Mutations in a nanobody against a bacterial DUF1871 family protein

The target was a bacterial DUF1871 family protein: MHDRRTHAKRITDEIRQVLIEQWDPIGVMDDPEWPRDEYDSYIGELYRYLARGESAEFIARHLCHLEESMMGLGRLPESVRLPVARALKAIDVSPRE

The starting nanobody, numbered sequentially along its chain, was: EVQLVESGGGLVKPGGSLRLSCAASGFTSRIPAMAWFRQAPGKEREFVSAIRRGGKTEYVDSVKGRFTISRDNAKNSLYLQMNSLRAEDTAVYYCAAIARRPGSDEPETYWGQGTLVTVSS

Predicted starting complex, target first:
Amino acid sequence: MHDRRTHAKRITDEIRQVLIEQWDPIGVMDDPEWPRDEYDSYIGELYRYLARGESAEFIARHLCHLEESMMGLGRLPESVRLPVARALKAIDVSPRE
Amino acid sequence: EVQLVESGGGLVKPGGSLRLSCAASGFTSRIPAMAWFRQAPGKEREFVSAIRRGGKTEYVDSVKGRFTISRDNAKNSLYLQMNSLRAEDTAVYYCAAIARRPGSDEPETYWGQGTLVTVSS
Repeated sequence: MHDRRTHAKRITDEIRQVLIEQWDPIGVMDDPEWPRDEYDSYIGELYRYLARGESAEFIARHLCHLEESMMGLGRLPESVRLPVARALKAIDVSPRE
Repeated sequence: EVQLVESGGGLVKPGGSLRLSCAASGFTSRIPAMAWFRQAPGKEREFVSAIRRGGKTEYVDSVKGRFTISRDNAKNSLYLQMNSLRAEDTAVYYCAAIARRPGSDEPETYWGQGTLVTVSS
């Protein structure tokens, strides 16, 4: 029970770190006083996609969609976000045995 | 009142250069990120380049090596140096600024009205 919470928290924390360090499409994380949880509302869906084994391309398109629909940034090419998607795919989301 | 005003557009021959400027006014806090987008006739608006307050830049692949984005944080001004212009660069160019909405933690994107760049023989 505790190990499942620790596992999910680790994955959540790893996703958050990628979003802060590598995604940050609005550029706010250069400000040390900006809340580190700015992108937390997106973590649940990303966790689910990673657990389902979705491709890096799928995840990159999802990130571009969020930027357009939630942030008004217009449509970015998928290639701009593939590196972020690959960093997310590198997170070990395997279930604990 | 928040305003973004683009300037520097015009008619130029292929291979030529233009420098776009965007003056931001009325913002009550720092502007974490600024960007250029463009919209060609009959196409959707597309990303060109972005720059964060700390200096990190991003470019769409088709402009890398030809366009250089920069900003002057003291003036809240954004620039785009466009070299080796091609016909496909013809578009209305829009300045965008991403900043916190007053009284909120929520980011908001502010848009200028655009400046036309035409690359034609």

All structures and binding effects here were predicted, and experiments might show otherwise.

The first candidate changed the nanobody's Arg52 to Asn and Gly54 to Lys, both in CDR2, and was predicted to bind worse than the starting template. The mutations moved a positive charge along the loop, but neither design could be placed reliably on the target, so contacts offered no explanation.

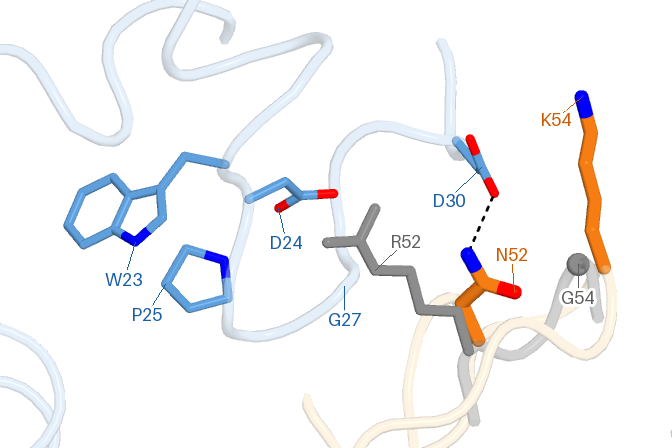
Arg52 to Asn and Gly54 to Lys near target Trp23, Asp24 and Asp30, with old side chains gray, new ones orange and target residues blue. Dashes in these pictures mark polar contacts in a single prediction; the text goes by what most predictions agree on, which may be fewer bonds.

In CDR3, Ile98 to Leu with Arg100 to Lys reduced predicted binding. Both mutations preserved the side chain's general chemistry, and with the binding position still uncertain, the cause was unclear.

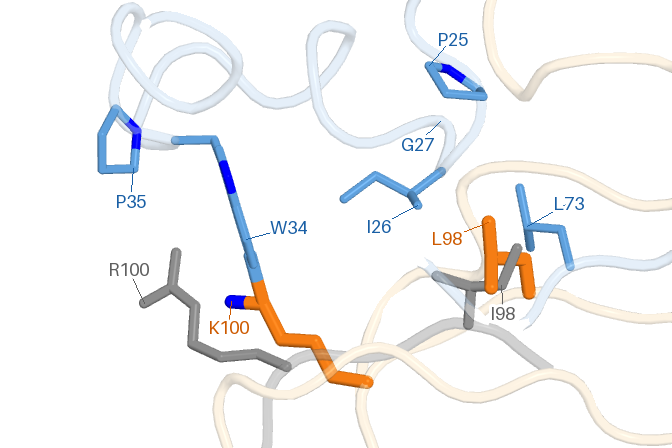
Ile98 to Leu and Arg100 to Lys near target Ile26, Trp34 and Leu73.

Pairing Pro32 to Val in CDR1 with Arg100 to Asn was disfavored by the calculation. It removed a backbone constraint and a positive charge, again without yielding a dependable complex.

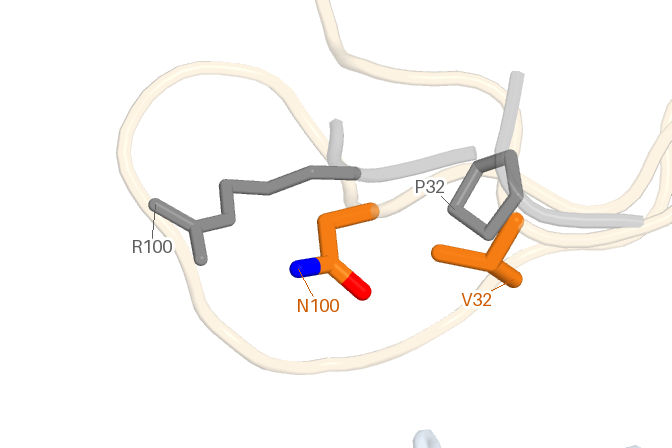
Pro32 to Val and Arg100 to Asn, with the old binder overlaid on the new pose.

With Pro107 to Trp and Thr109 to Ser in CDR3, predicted binding improved, and this candidate became the template. A defined interface emerged: Trp107 lay against target Ile26, Val28 and Trp34, while Ser109 hydrogen-bonded to the backbone of target Gly72. A broad aromatic ring plausibly suited that hydrophobic loop surface, though the two mutations' contributions could not be separated.

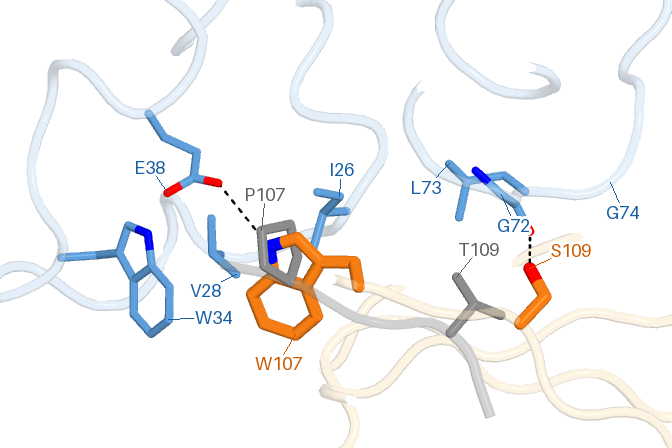
Pro107 to Trp and Thr109 to Ser near target Ile26, Val28, Trp34 and Gly72.

The next candidate combined Glu58 to Tyr in CDR2 with Ile98 to Val and was predicted to bind far worse. In the template, Glu58 touched target Val80 and formed a salt bridge with target Arg81, while Ile98 met target Leu73. The candidate had no reliable placement, possibly because neutral tyrosine could not replace the charge pairing.

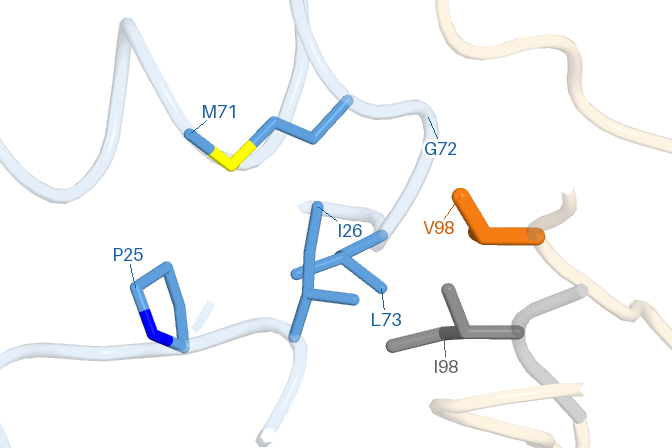
Ile98 to Val near target Ile26, Met71 and Leu73.

Gly54 to Lys together with Trp107 to Tyr left predicted binding essentially unchanged, and the template was kept. Tyr107 covered the same target residues as tryptophan, Ile26, Val28 and Trp34, suggesting that either ring could serve. Where the Gly54 backbone had hydrogen-bonded to target Asp30, Lys54 rested against that residue and bonded to its backbone.

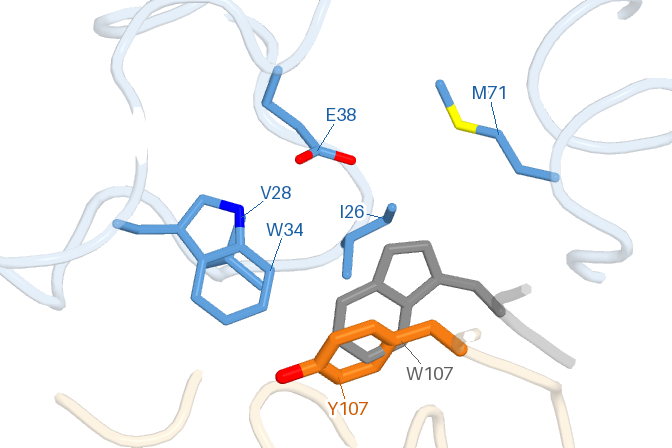
Trp107 to Tyr near target Ile26, Val28 and Trp34.

Changing Pro32 to Gln and, in CDR2, Arg53 to His greatly reduced predicted binding. Pro32 had fitted against target Ile26, Gly27 and Val28, whereas Arg53 only grazed target Asp30. A longer, polar side chain at 32 may have suited that close nonpolar contact poorly, but the new complex was too uncertain to tell.

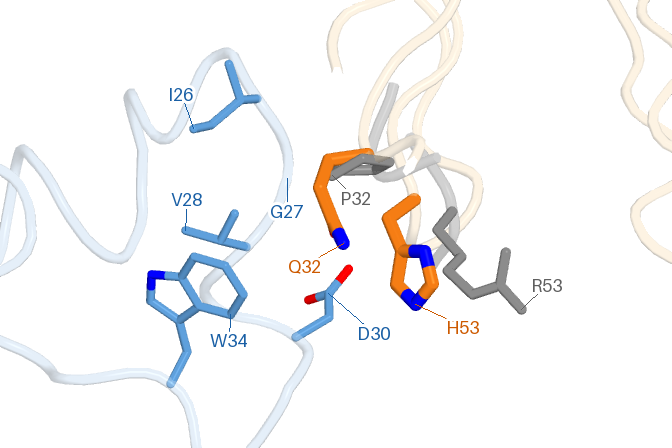
Pro32 to Gln and Arg53 to His near target Ile26, Gly27, Val28 and Asp30.

A candidate carrying Gly54 to Lys and Glu58 to Trp was predicted to bind worse, and its position on the target was unresolved. Because Lys54 had been tolerated alongside Tyr107, suspicion fell on the bulky, neutral ring replacing the acidic partner of target Arg81.

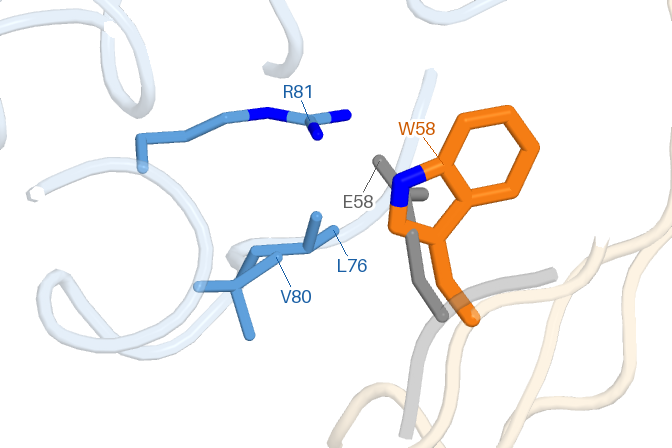
Glu58 to Trp near target Leu76, Val80 and Arg81.

For Pro32 to Ala with Gly54 to Asn, predicted binding was reduced. Of proline's target contacts, Ala32 kept only Ile26, and Asn54 touched target Asp30 without glycine's backbone hydrogen bond. Binder Phe47 left target Val80, and binder Lys56 lost its bond to the backbone of target Gln22. These losses apparently outweighed a new backbone hydrogen bond from binder Ala33 to target Ile26 and a salt bridge from binder Arg100 to target Glu38.

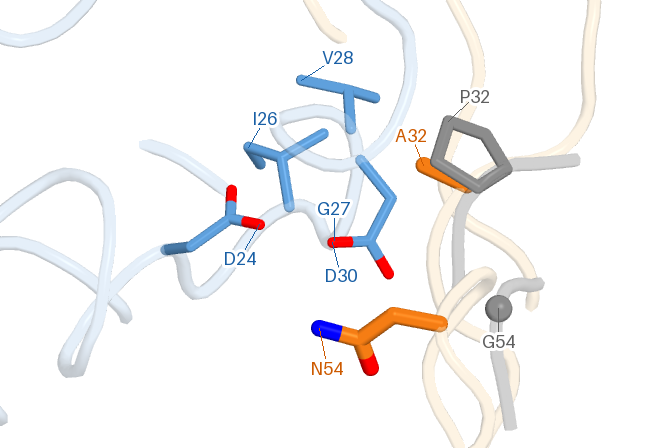
Pro32 to Ala and Gly54 to Asn near target Ile26, Val28 and Asp30.

Pro32 to Thr, combined with Lys56 to Asp in CDR2, was strongly disfavored. Proline had lain along target Ile26 to Val28, and lysine had hydrogen-bonded to the backbone of target Gln22. Aspartate could not donate such a bond and may have been repelled by this acidic stretch of the target, although no trustworthy complex remained to check.

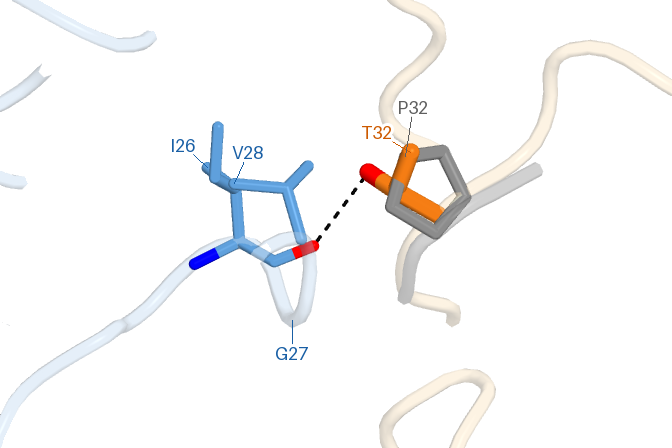
Pro32 to Thr near target Ile26, Gly27 and Val28.

After Arg52 to Thr and Gly54 to Asp, predicted binding fell sharply, and the interface became undefined. Despite lying near the positive target Arg81, Arg52 had bonded to the backbones of target Trp23 and Asp24, formed a salt bridge with that aspartate and touched target Gly27. Short, neutral threonine probably could not sustain this network, while Asp54 risked repelling target Asp30.

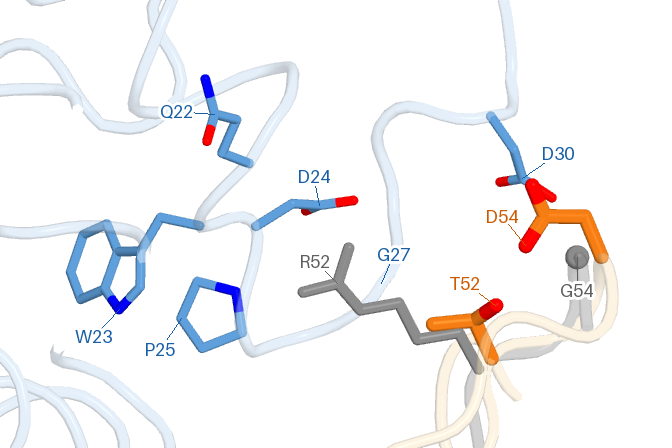
Arg52 to Thr and Gly54 to Asp near target Trp23, Asp24 and Asp30.

The combination of Gly54 to Lys and Glu58 to Val was predicted to bind far worse and could not be positioned with confidence. Like tyrosine and tryptophan, valine lacked the charge to pair with target Arg81. Its much smaller size suggested that charge mattered more than bulk at 58.

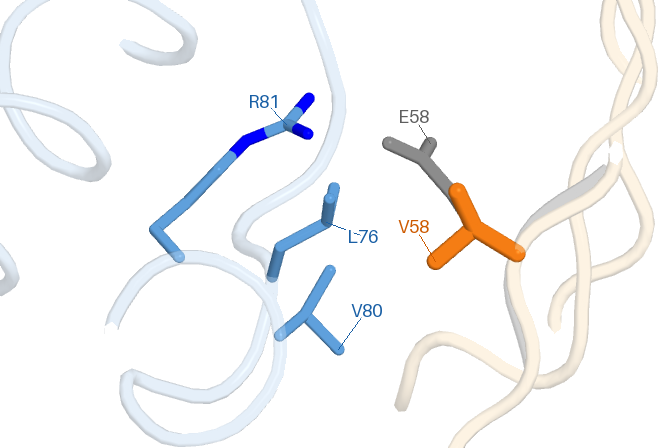
Glu58 to Val near target Leu76, Val80 and Arg81.

Gly54 to Tyr with Trp107 to Ala brought a large reduction in predicted binding and left no settled binding mode. Alanine's methyl group was unlikely to span target Ile26, Val28 and Trp34 as the rings had. Tyrosine may also have disturbed the backbone bond from position 54 to target Asp30.

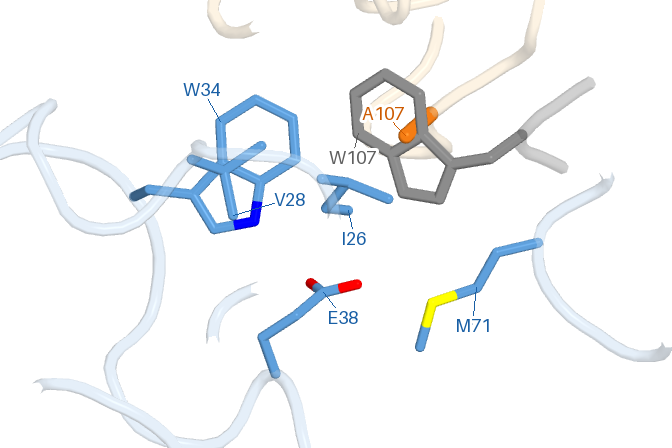
Trp107 to Ala near target Ile26, Val28 and Trp34.

When Pro32 to Ala was paired with Ala97 to Val in CDR3, the calculation favored the candidate, making it the new template. Ala32 again touched only target Ile26, and neither residue at 97 made a lasting target contact. The nanobody shifted, with its Ala33 gaining the backbone bond to target Ile26, its Arg30 reaching target Trp34 and its Arg52 meeting target Asp30. Framework Phe37 lost target Gly74, and framework Phe47 lost target Leu76 and Pro77. Both Ala32 candidates gained the backbone bond, so their opposite outcomes pointed to the accompanying mutations: Asn54 may have hurt, or Val97 may have helped indirectly.

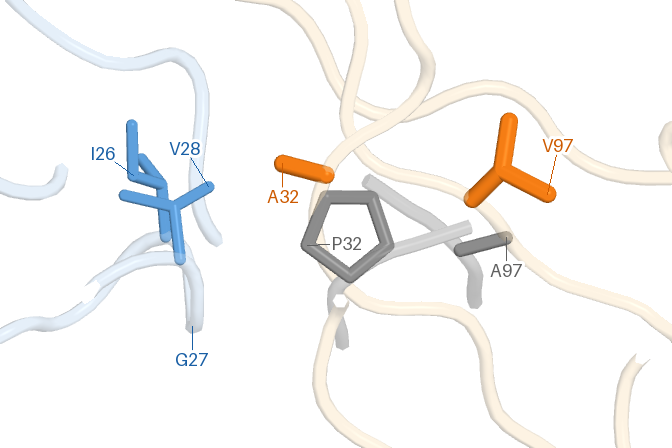
Pro32 to Ala and Ala97 to Val, shown with target Ile26, Gly27 and Val28.

On that template, Glu58 to Asp and Ile98 to Val improved predicted binding, and both were carried forward. Glu58 had no longer held a steady contact, but as the nanobody shifted again, Asp58 recovered target Val80 and the salt bridge with target Arg81. Val98 kept target Leu73 and exchanged target Ile26 for Met71. Binder Arg30 traded target Trp34 for a salt bridge with target Asp31, and framework Phe37 and Phe47 gained target Leu73 and Leu76, respectively. Binder Arg52 gave up its target Asp30 contact and its salt bridge with target Asp24, which thus appeared dispensable. The result also suggested that Tyr58 had been the main liability in the earlier Val98 candidate.

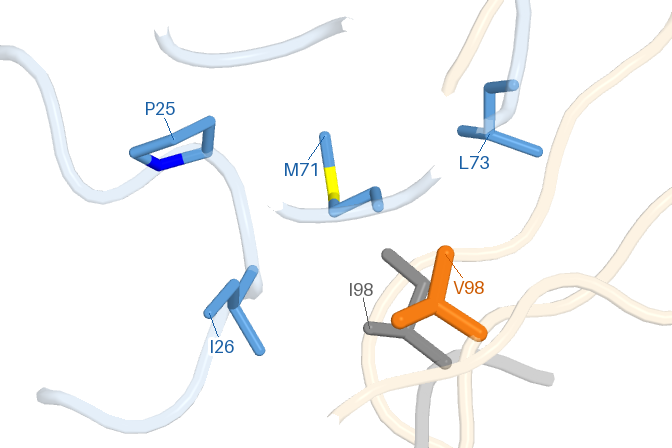
Ile98 to Val near target Ile26, Met71 and Leu73.

Ala33 to Tyr in CDR1 with Asp105 to Arg in CDR3 was predicted to bind far worse. Tyr33 leaned on target Ile26 and Leu73 but lost alanine's backbone bond, while Arg105 merely brushed target Glu38, replacing an aspartate with no stable contact. Binder Val98 lost target Met71, binder Ser109 lost its backbone pairing with that residue, and binder Phe37 left target Leu73. New contacts from binder Arg100, Trp107 and Trp111 to target Glu38, Met71 and Gly74, respectively, apparently did not compensate.

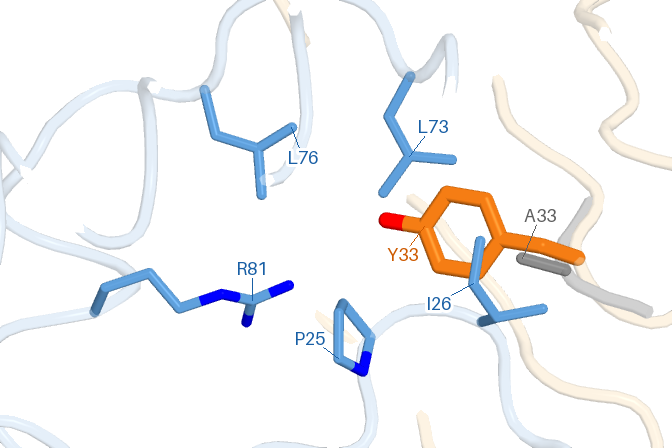
Ala33 to Tyr near target Pro25, Ile26 and Leu73.

With Ala33 to Tyr and Lys56 to Arg, predicted binding was about the same, so the template stood. Tyr33 exchanged the backbone bond for contact with target Met71 and Leu73. Lys56 had bonded to the target backbone at Glu21, whereas Arg56 did so at Trp23 and Asp24. Binder Ser109 lost bonds to target Met71 and Gly72, perhaps offset by gains that included a bond from binder Asp61 to target Ser79. Tyr33 could therefore be accommodated, suggesting either that Arg105 drove the previous loss or that Arg56 compensated here.

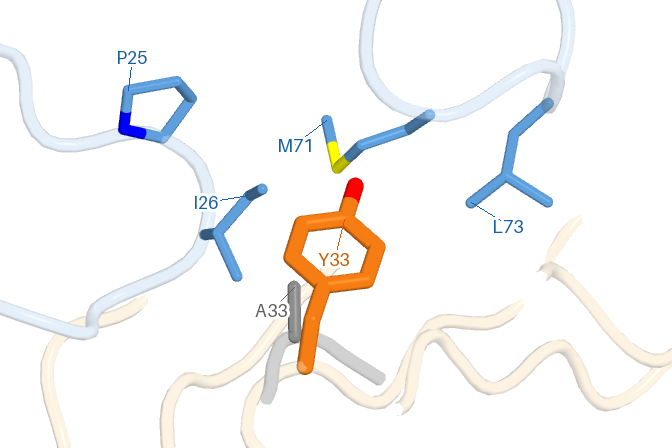
Ala33 to Tyr near target Ile26, Met71 and Leu73.

The best design carried Pro32 to Ala, Glu58 to Asp, Ala97 to Val, Ile98 to Val, Pro107 to Trp and Thr109 to Ser. It was predicted to bind far better than the start, with moderate confidence in its interface.

Its sequence was: EVQLVESGGGLVKPGGSLRLSCAASGFTSRIAAMAWFRQAPGKEREFVSAIRRGGKTDYVDSVKGRFTISRDNAKNSLYLQMNSLRAEDTAVYYCAVVARRPGSDEWESYWGQGTLVTVSS

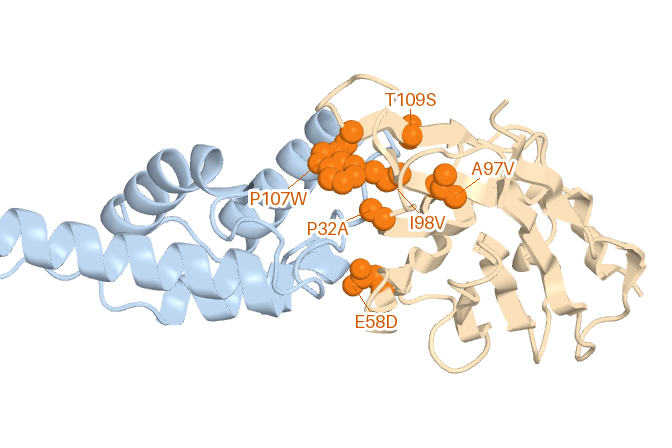
The final complex, with the target pale blue, the binder pale orange and side chains that differ from the start as orange spheres.

Overall, the predictions favored a binder that covered the target's hydrophobic loops and hydrogen-bonded to their backbones. That meant tryptophan or tyrosine at 107 against target Ile26, Val28 and Trp34, with aliphatic Val98 and small, polar Ser109 along target Met71 to Leu73. Framework Phe37, Phe47 and Trp111 extended the nonpolar contact from target Leu73 to Val80. The preferred design also had alanine at 32, valine at 97, an acid at 58 facing target Arg81, and basic side chains at 30, 52 and 56 along the target's acidic stretch from Glu21 to Asp31.

The calculation disfavored candidates with a neutral residue at 58, alanine at 107, a polar residue at 32, an acid at 54 or 56, arginine at 105, or a replacement for Arg52. Because mutations always came in pairs, each of these single-position preferences remained an inference.